# Minibinder design review: cysteine methyltransferase

The target was a cysteine methyltransferase from an Acidobacteriota bacterium.

Target sequence: MLLVDELPSPIGPLTLTVRDGRVCLLHFGPRDSYVDRALARWYPGVTAAAGTAPHVREMLDSYFDGNIAALDRIDVEFNGTPFQRRVWDALRSIEAGATTSYAALAHVVGAPRAVRAVGAANGANPVAVIVPCHRVIGSNGSLTGYGGGMDRKKWLLAHEARHSGLFHSVPGSRSSVLDPGSRF

Starting binder: MDKKLKKKFKKFLKKLKKKAEEMKDEDFDDGQYERLMEVLDEMADFASDDKGEMSKEDVEDLKLKFEAIMDYFDPEDRKEMKKFLKKFKKAQ

Structure prediction before any mutation:
Amino acid sequence: MLLVDELPSPIGPLTLTVRDGRVCLLHFGPRDSYVDRALARWYPGVTAAAGTAPHVREMLDSYFDGNIAALDRIDVEFNGTPFQRRVWDALRSIEAGATTSYAALAHVVGAPRAVRAVGAANGANPVAVIVPCHRVIGSNGSLTGYGGGMDRKKWLLAHEARHSGLFHSVPGSRSSVLDPGSRF
Amino acid sequence: MDKKLKKKFKKFLKKLKKKAEEMKDEDFDDGQYERLMEVLDEMADFASDDKGEMSKEDVEDLKLKFEAIMDYFDPEDRKEMKKFLKKFKKAQ
């Protein structure tokens, strides 16, 4: 049985699907026909019941509260081709607060001649946020596209940068050059 | 490589591009559509009349390119692509 959990977030409502404690979908927006078609394709004949996934919610809430490493504790289940899964696995190695290019990702996954295919696989990521496709940007720093919209991509990158220590710190610092109240 | 095989493959890829164009406004944002079309164009380059025989690496790259986009296409198109990949492997 699939559990479908709809929850609020700072970037709008999210729909989460969980099977045996593993997230298989994180969708921007409410449960809609996109979600139901994806689940029917991946899990034909399996009931998708509304409910709450409290452990995954706790980790997502922690991430949005500034514990940007909390996503690493969420187990995922990938529904995709071997190549897609290879790309999605590699995405989880990009640290929060860091970015990489599509070309660098293609090299990491062993497909340096297939950069556009890596971009297509990145865009097909079914578990948004948790599998951090938003951390892949153009070589020139361009954000390019994002399935959840550019506003969400910008928000996620800024959120992670703000809480990574990379923007706030001299290493080991008791003095930050950034105003602690700058969020206001 | 068999010229008839290349011609059939080009025709198959044109069919897939037409299907993608029909889905454009319903199933994609603009970035997804562009990436899909770029991958299909790269796959078509393997059937260029100027190309010699496909290497083992070329066949593997073609397989990876299709794997990146195959979820957009129905099971019959996926089966047809698998048949092409088998034929390209045999031609090595």
């Amino acid at each position: 049985m699939l559990l479908v959990d709809e929850l609020p977030s700072p970037i709008g409502p999210l729909t989460l699907t969980v099977r045996d404690g593993r997230v298989c979908l994180l969708h921007f927006g409410p449960r809609d026909s996109y979600v139901d078609r994806a689940l029917a394709r991946w899990y034909p004949g399996v009931t998708a019941a509304a409910g709450t996934a409290p452990h995954v919610r706790e980790m997502l809430d922690s991430y949005f509260d500034g514990n940007i490493a909390a996503l690493d504790r969420i187990d995922v289940e990938f529904n995709g081709t071997p190549f897609q899964r290879r790309v999605w696995d590699a995405l989880r190695s990009i640290e929060a607060g860091a970015t990489t290019s599509y070309a660098a990702l293609a090299h990491v996954v062993g497909a340096p001649r297939a950069v556009r295919a890596v971009g297509a696989a990145n865009g097909a990521n079914p578990v948004a946020v948790i599998v951090p496709c938003h951390r892949v940007i153009g070589s020139n720093g361009s954000l390019t596209g994002y399935g959840g919209g550019m506003d969400r991509k910008k928000w996620l990158l800024a959120h992670e940068a703000r809480h990574s220590g990379l923007f706030h710190s001299v290493p080991g610092s008791r003095s930050s050059v950034l105003d602690p109240g700058s969020r206001f | 490589m068999d010229k008839k095989l290349k011609k059939k493959f080009k025709k198959f890829l044109k069919k897939l591009k037409k299907k993608a164009e029909e889905m454009k406004d319903e199933d994609f944002d603009d970035g997804q559509y562009e990436r899909l079309m770029e991958v299909l164009d790269e796959m078509a380059d393997f059937a260029s009349d100027d190309k010699g025989e496909m290497s083992k690496e070329d066949v593997e790259d073609l397989k990876l390119k299709f794997e990146a986009i195959m979820d957009y296409f129905d099971p019959e198109d996926r089966k047809e692509m698998k048949k092409f990949l088998k034929k390209f492997k045999k031609a090595q």

Every structure and outcome described here was predicted by a model, not measured in an experiment.

## E38F and E67M

Given E38F and E67M, the binder was predicted to bind far worse. In the starting design, E38 on helix 2 formed a salt bridge with target R116. E67 on helix 3 lay against target T81 and F83 and hydrogen-bonded to the F83 backbone.

The mutant could not be placed reliably on the target. Trading both carboxylates for hydrophobic groups probably removed polar anchors, though neither replacement was tested alone. The starting design remained the running best.

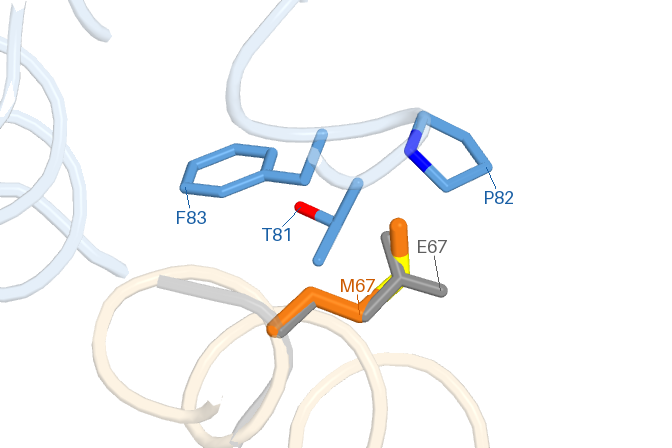
E67M is overlaid on the earlier pose, with the old side chain gray, the new one orange and target T81, P82 and F83 blue. In every panel, a dashed line is a polar contact in that particular model; the text goes by what most predictions agree on, which may be fewer bonds.

## G31Q and L64D

G31Q with L64D was a probable improvement in modelled binding. G31 on helix 2 had made no stable contact, whereas Q31 reached target loop residue G145. On helix 3, D64 kept the leucine's contact with target F83 and added a salt bridge to target R86. Binder E67 also gained contact with target P82.

An acid plausibly suited this spot because an arginine bordered the aromatic ring, but either replacement could have supplied the gain. Both were carried forward.

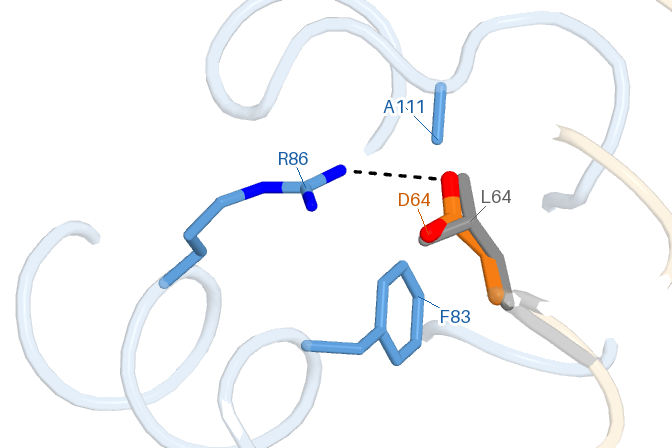
L64D is shown with target F83, R86 and A111.

## D45A

Per the model, D45A probably lowered affinity sharply. D45 on helix 2 had no lasting contact with the target, yet the mutant lacked a dependable binding position. The contacts did not explain the loss, and D45 was kept.

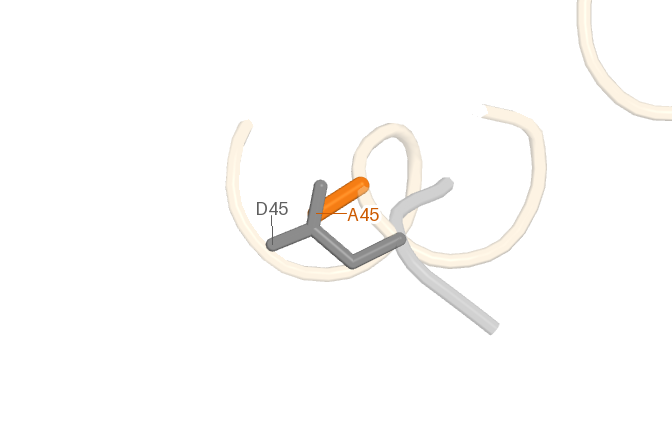
D45A is shown with no target residue near enough to draw.

## D71E

With D71E, the binder was expected to bind much worse. D71 on helix 3 had only grazed target G80 and Q84. The longer glutamate formed a hydrogen bond to Q84, but binder V39 lost its contact with target R116.

The extra reach may have shifted the binder at the expense of helix 2. The running best was unchanged.

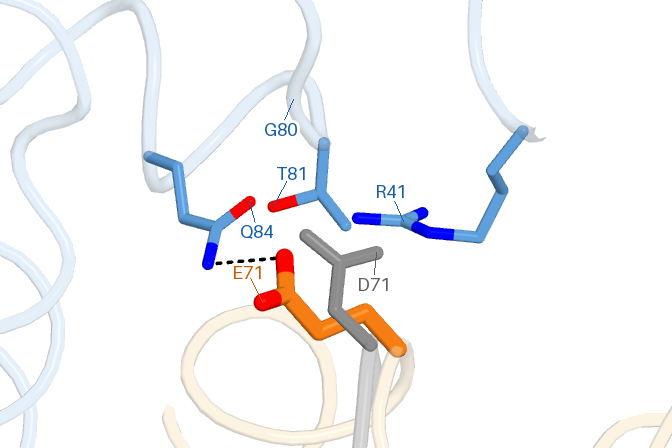
D71E is shown with target R41, G80, T81 and Q84.

## D64F and A68L

D64F with A68L was a probable large impairment in computed binding. On helix 3, D64 had paired with target R86, while A68 sat against target F83 and A117 and made a backbone hydrogen bond to target Q84.

No trustworthy complex emerged. Phenylalanine could not keep the salt bridge, and leucine may have crowded a space suited to alanine, but the effects were not separated. Neither replacement was kept.

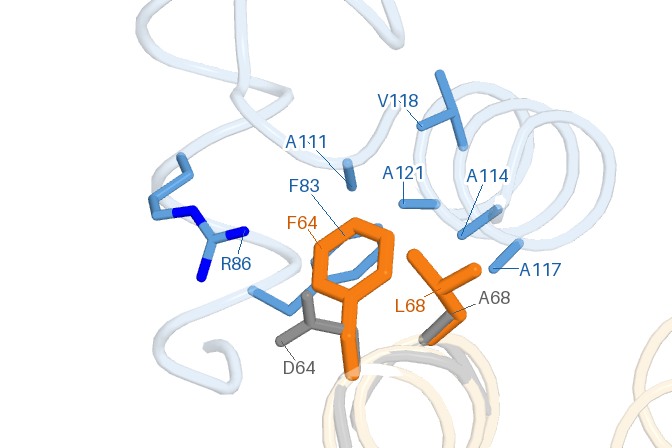
D64F and A68L are overlaid on the earlier pose near target F83, R86, A117 and A121.

## E38D and D71N

The model suggested that E38D with D71N boosted affinity. The shorter D38 retained the packing and salt bridge with target R116, and N71 turned a marginal contact into a hydrogen bond with target Q84. Binder Q32 gained a hydrogen bond to the target A120 backbone, while binder K65 loosened from target A117.

E71 had also bonded to Q84 and fared badly, so that bond alone was an unlikely explanation. A short, neutral amide may have made it with less disruption, or E38D may have helped. The pair entered the running best.

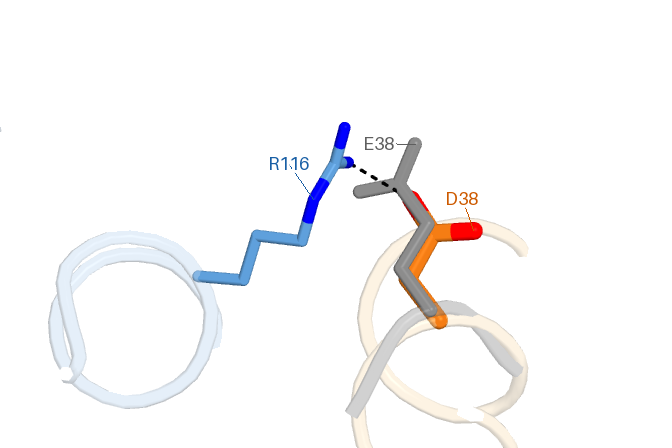
E38D is shown with target R116.

## Q32V and D64M

Given Q32V and D64M, the binder was predicted to bind far more weakly. Q32 on helix 2 had touched target A120 and G123 and bonded to the A120 backbone. D64 had engaged target F83 and R86.

The mutant's placement was uncertain, and neither new side chain could reproduce the polar interactions. Leucine had been tolerated at binder position 64 in the starting design, so hydrophobicity there was probably not the whole cause. Both replacements were dropped.

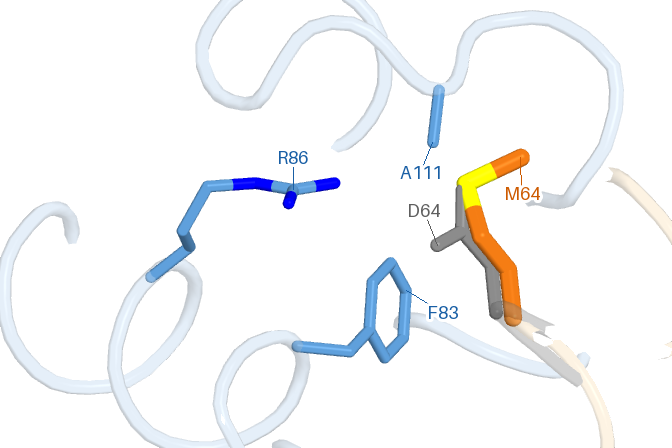
D64M is shown with target F83, R86 and A111.

## Q32N, D38E and N71R

Q32N, D38E and N71R amounted to a probable severe impairment in predicted binding. The outgoing residues had contacted target A120, R116 and Q84, respectively, and the model found no convincing arrangement for the mutant.

Asparagine may have fallen short of the target backbone, while arginine added bulk and positive charge near Q84. Glutamate at binder position 38 had served in earlier designs, making it a less obvious cause. The running best stood.

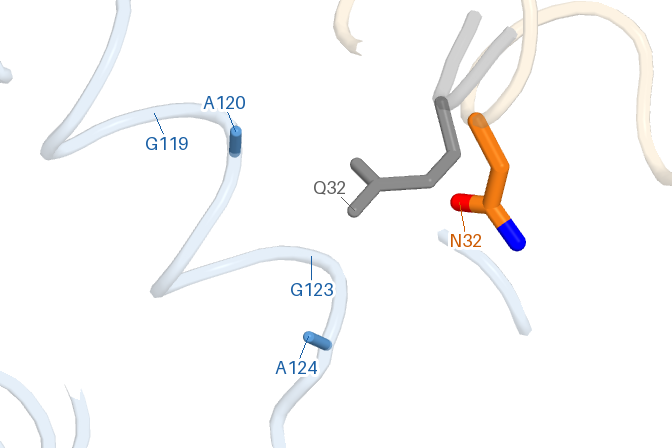
Q32N is overlaid on the earlier pose near target G119, A120, G123 and A124.

## K65S

Per the model, K65S probably raised affinity. K65 on helix 3 had brushed target R113, A114 and A117, and serine stayed in light contact with the two alanines. Binder E42 gained contact with target A114 and hydrogen bonds to the backbone of target V115 and R116. Meanwhile, binder Q32 lost its A120 hydrogen bond and G123 contact, and binder D38 lost its salt bridge.

Removing a long, positive side chain near target R113 may have let E42 settle against the start of a target helix, where exposed backbone NH groups typically welcome a carboxylate. K65S was carried forward.

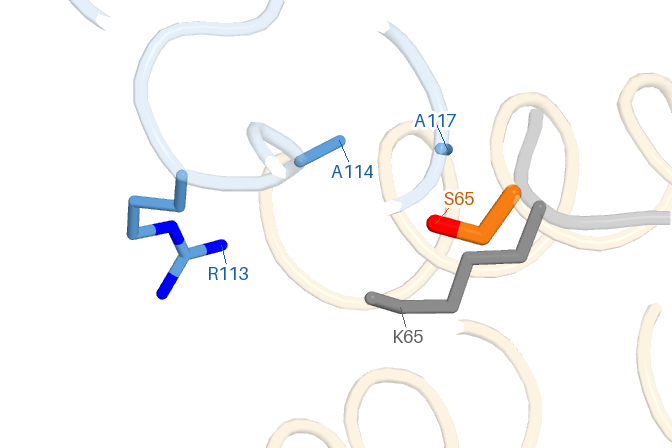
K65S is shown with target R113, A114 and A117.

## D41R and E42G

With D41R and E42G, the binder was expected to bind far worse. On helix 2, D41 had only skimmed target R116, but E42 had bonded to the backbone of target V115, R116 and A117. Neither new residue held a contact, and binder F46 came away from target R113 and A114.

Binder K51 no longer sat near the like-charged R113, but any relief was evidently insufficient. Losing E42 was the likeliest cause, although glycine's flexibility and the added positive charge could have contributed. Neither replacement was retained.

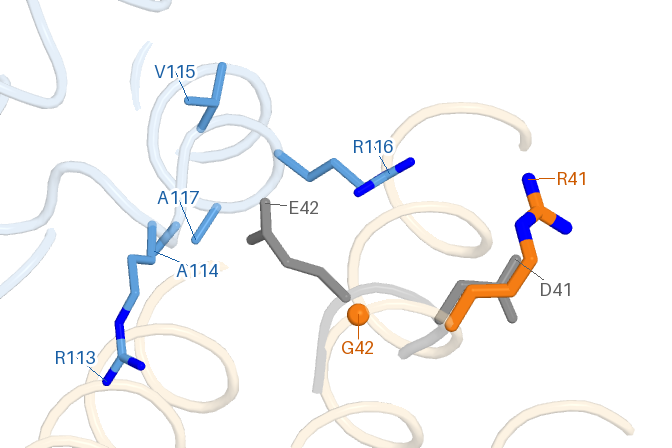
D41R and E42G are shown with target R113, A114, V115, R116 and A117.

## E42R, K51V and E67A

E42R, K51V and E67A together were a probable major impairment in modelled binding. E42 and E67 had both hydrogen-bonded to the target backbone, while K51, in a binder loop, lay near target R113.

The mutant had no reliable docked position. Losing both glutamates probably outweighed any benefit of removing the lysine's charge, and the running best stayed as it was.

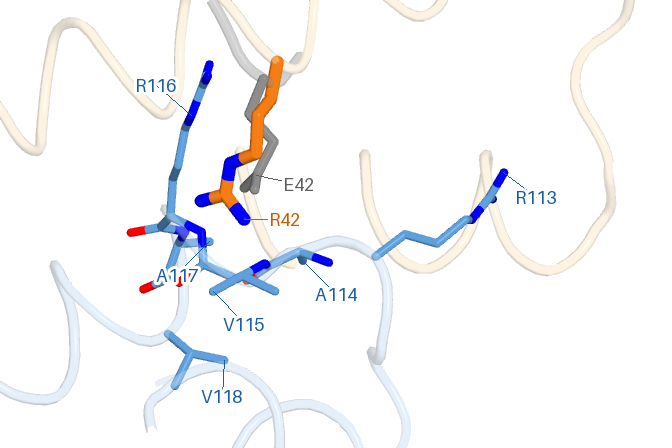
E42R is overlaid on the earlier pose near target R113 through V118.

## E26I, Q31K and M70E

By the model's estimate, E26I, Q31K and M70E probably increased affinity. Position 26 on helix 1 had no consistent target contact before or after. Q31 had by now only grazed target G145 and Y146, and K31 grazed G145 alone. On helix 3, E70 rested against target T81 as methionine had.

These small contact changes did not account for the gain. All three replacements joined the running best.

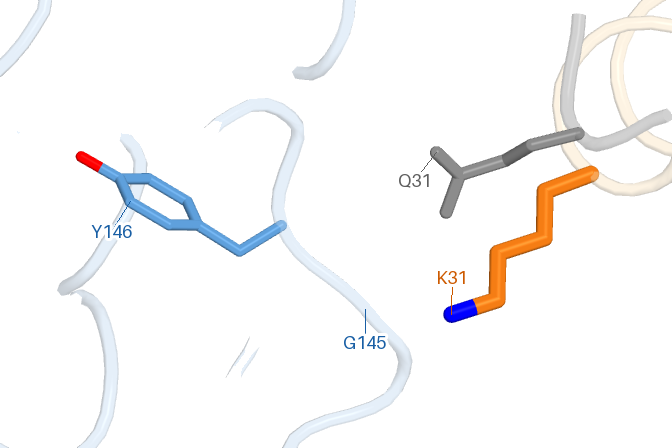
Q31K is shown with target G145 and Y146.

## K31Q and K87M

Given K31Q and K87M, the binder was predicted to bind about as well as before. Q31 sat more firmly against target G145 than lysine had and hydrogen-bonded to the target Y146 backbone, but binder V39 lost contact with target A117. Position 87 on helix 4 had no steady partner in either form.

The gains and the loss may have cancelled out. The running best kept both lysines.

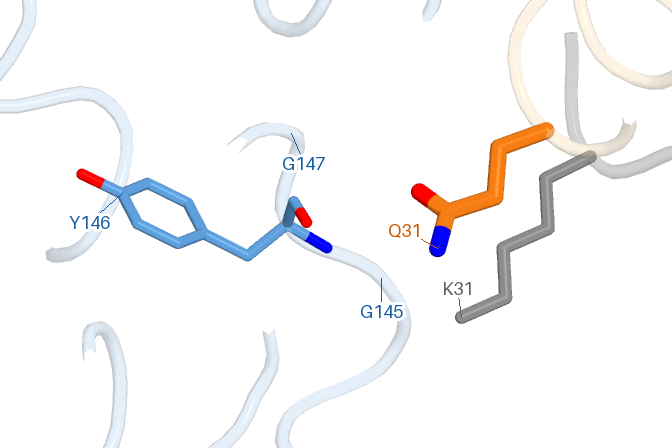
K31Q is shown with target G145, Y146 and G147.

## D38E, E42S and E67H

D38E, E42S and E67H were a probable steep impairment in computed binding. D38 had leaned on target R116, while E42 and E67 had held separate stretches of target backbone. The model could not position the mutant with confidence.

Serine and histidine can form hydrogen bonds, but plausibly lacked the reach or charge needed here. No single replacement could be blamed, and none was kept.

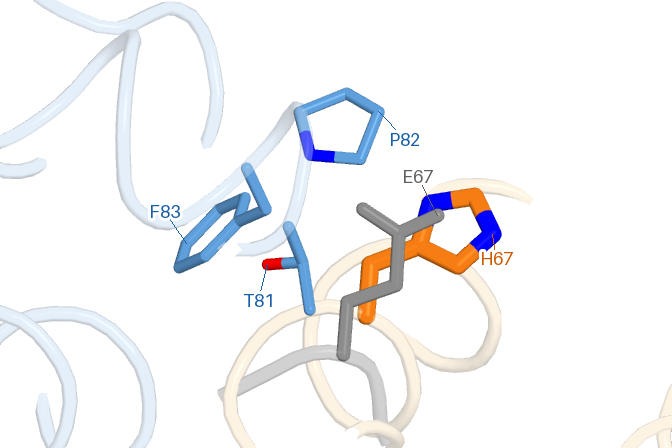
E67H is shown with target T81, P82 and F83.

## E67D

Per the model, E67D probably lowered affinity. Aspartate preserved the hydrogen bonds to target T81 and F83 and the packing against F83, but lost the packing against T81 and P82. Binder F46 also lost contact with target A114.

Because the charge was unchanged, this mutant suggested that glutamate's extra methylene mattered for fit. E67 was retained.

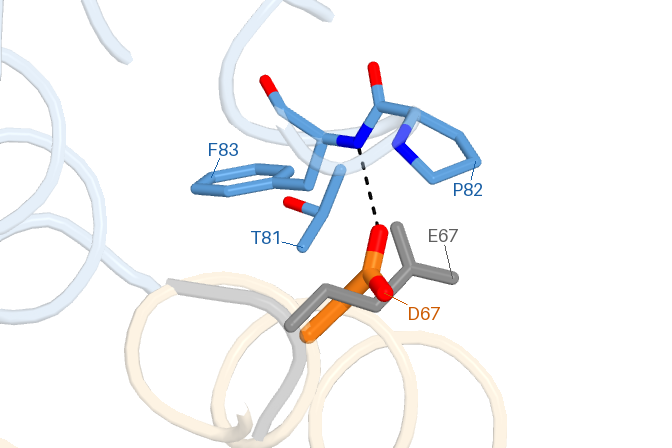
E67D is shown with target T81, P82 and F83.

## The resulting design

The best design overall was the mutant that added E26I, Q31K and M70E. It differed from the start by E26I, G31K, E38D, L64D, K65S, M70E and D71N. It was predicted to bind far better than the starting binder, with a confidently modelled interface.

Final binder: MDKKLKKKFKKFLKKLKKKAEEMKDIDFDDKQYERLMDVLDEMADFASDDKGEMSKEDVEDLKDSFEAIENYFDPEDRKEMKKFLKKFKKAQ

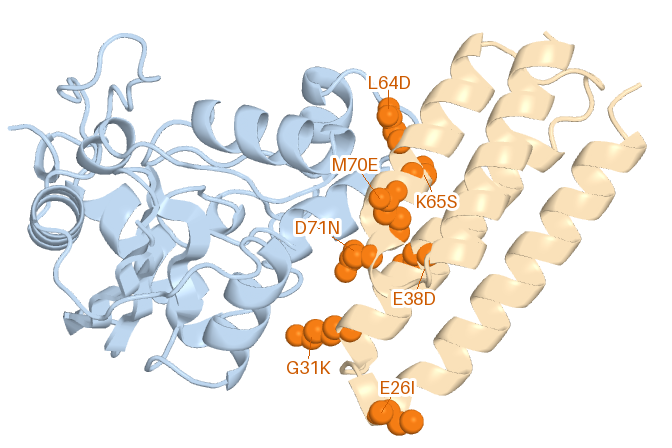
The final complex is shown with the target pale blue, the binder pale orange and side chains that differ from the start as orange spheres.

## What the predictions favored

The predictions favored an acidic face on binder helices 2 and 3, with glutamates at positions 42 and 67. E42 bonded to the target backbone from V115 to A117, and E67 fitted along target T81 to F83. Binder E57, D58 and D61 paired with target R113, and D64 with target R86.

Around these, binder D38, V39 and F46 covered target R113, A114, R116 and A117, while binder R35 bonded to the target G119 backbone and E70 met target T81. Small side chains were favored near target A117: serine at binder position 65 and, less certainly, alanine at 68. Asparagine at 71 was favored in combination with D38.

The predictions argued against replacing E42 or E67, even with aspartate at 67, and against long side chains at 65 or 71. Hydrophobic replacements for D64, extra bulk at 68 and changes to Q32 also fared badly, though these, like the E42 changes, were tested only in combinations. D45 was best left alone despite having no steady contact with the target.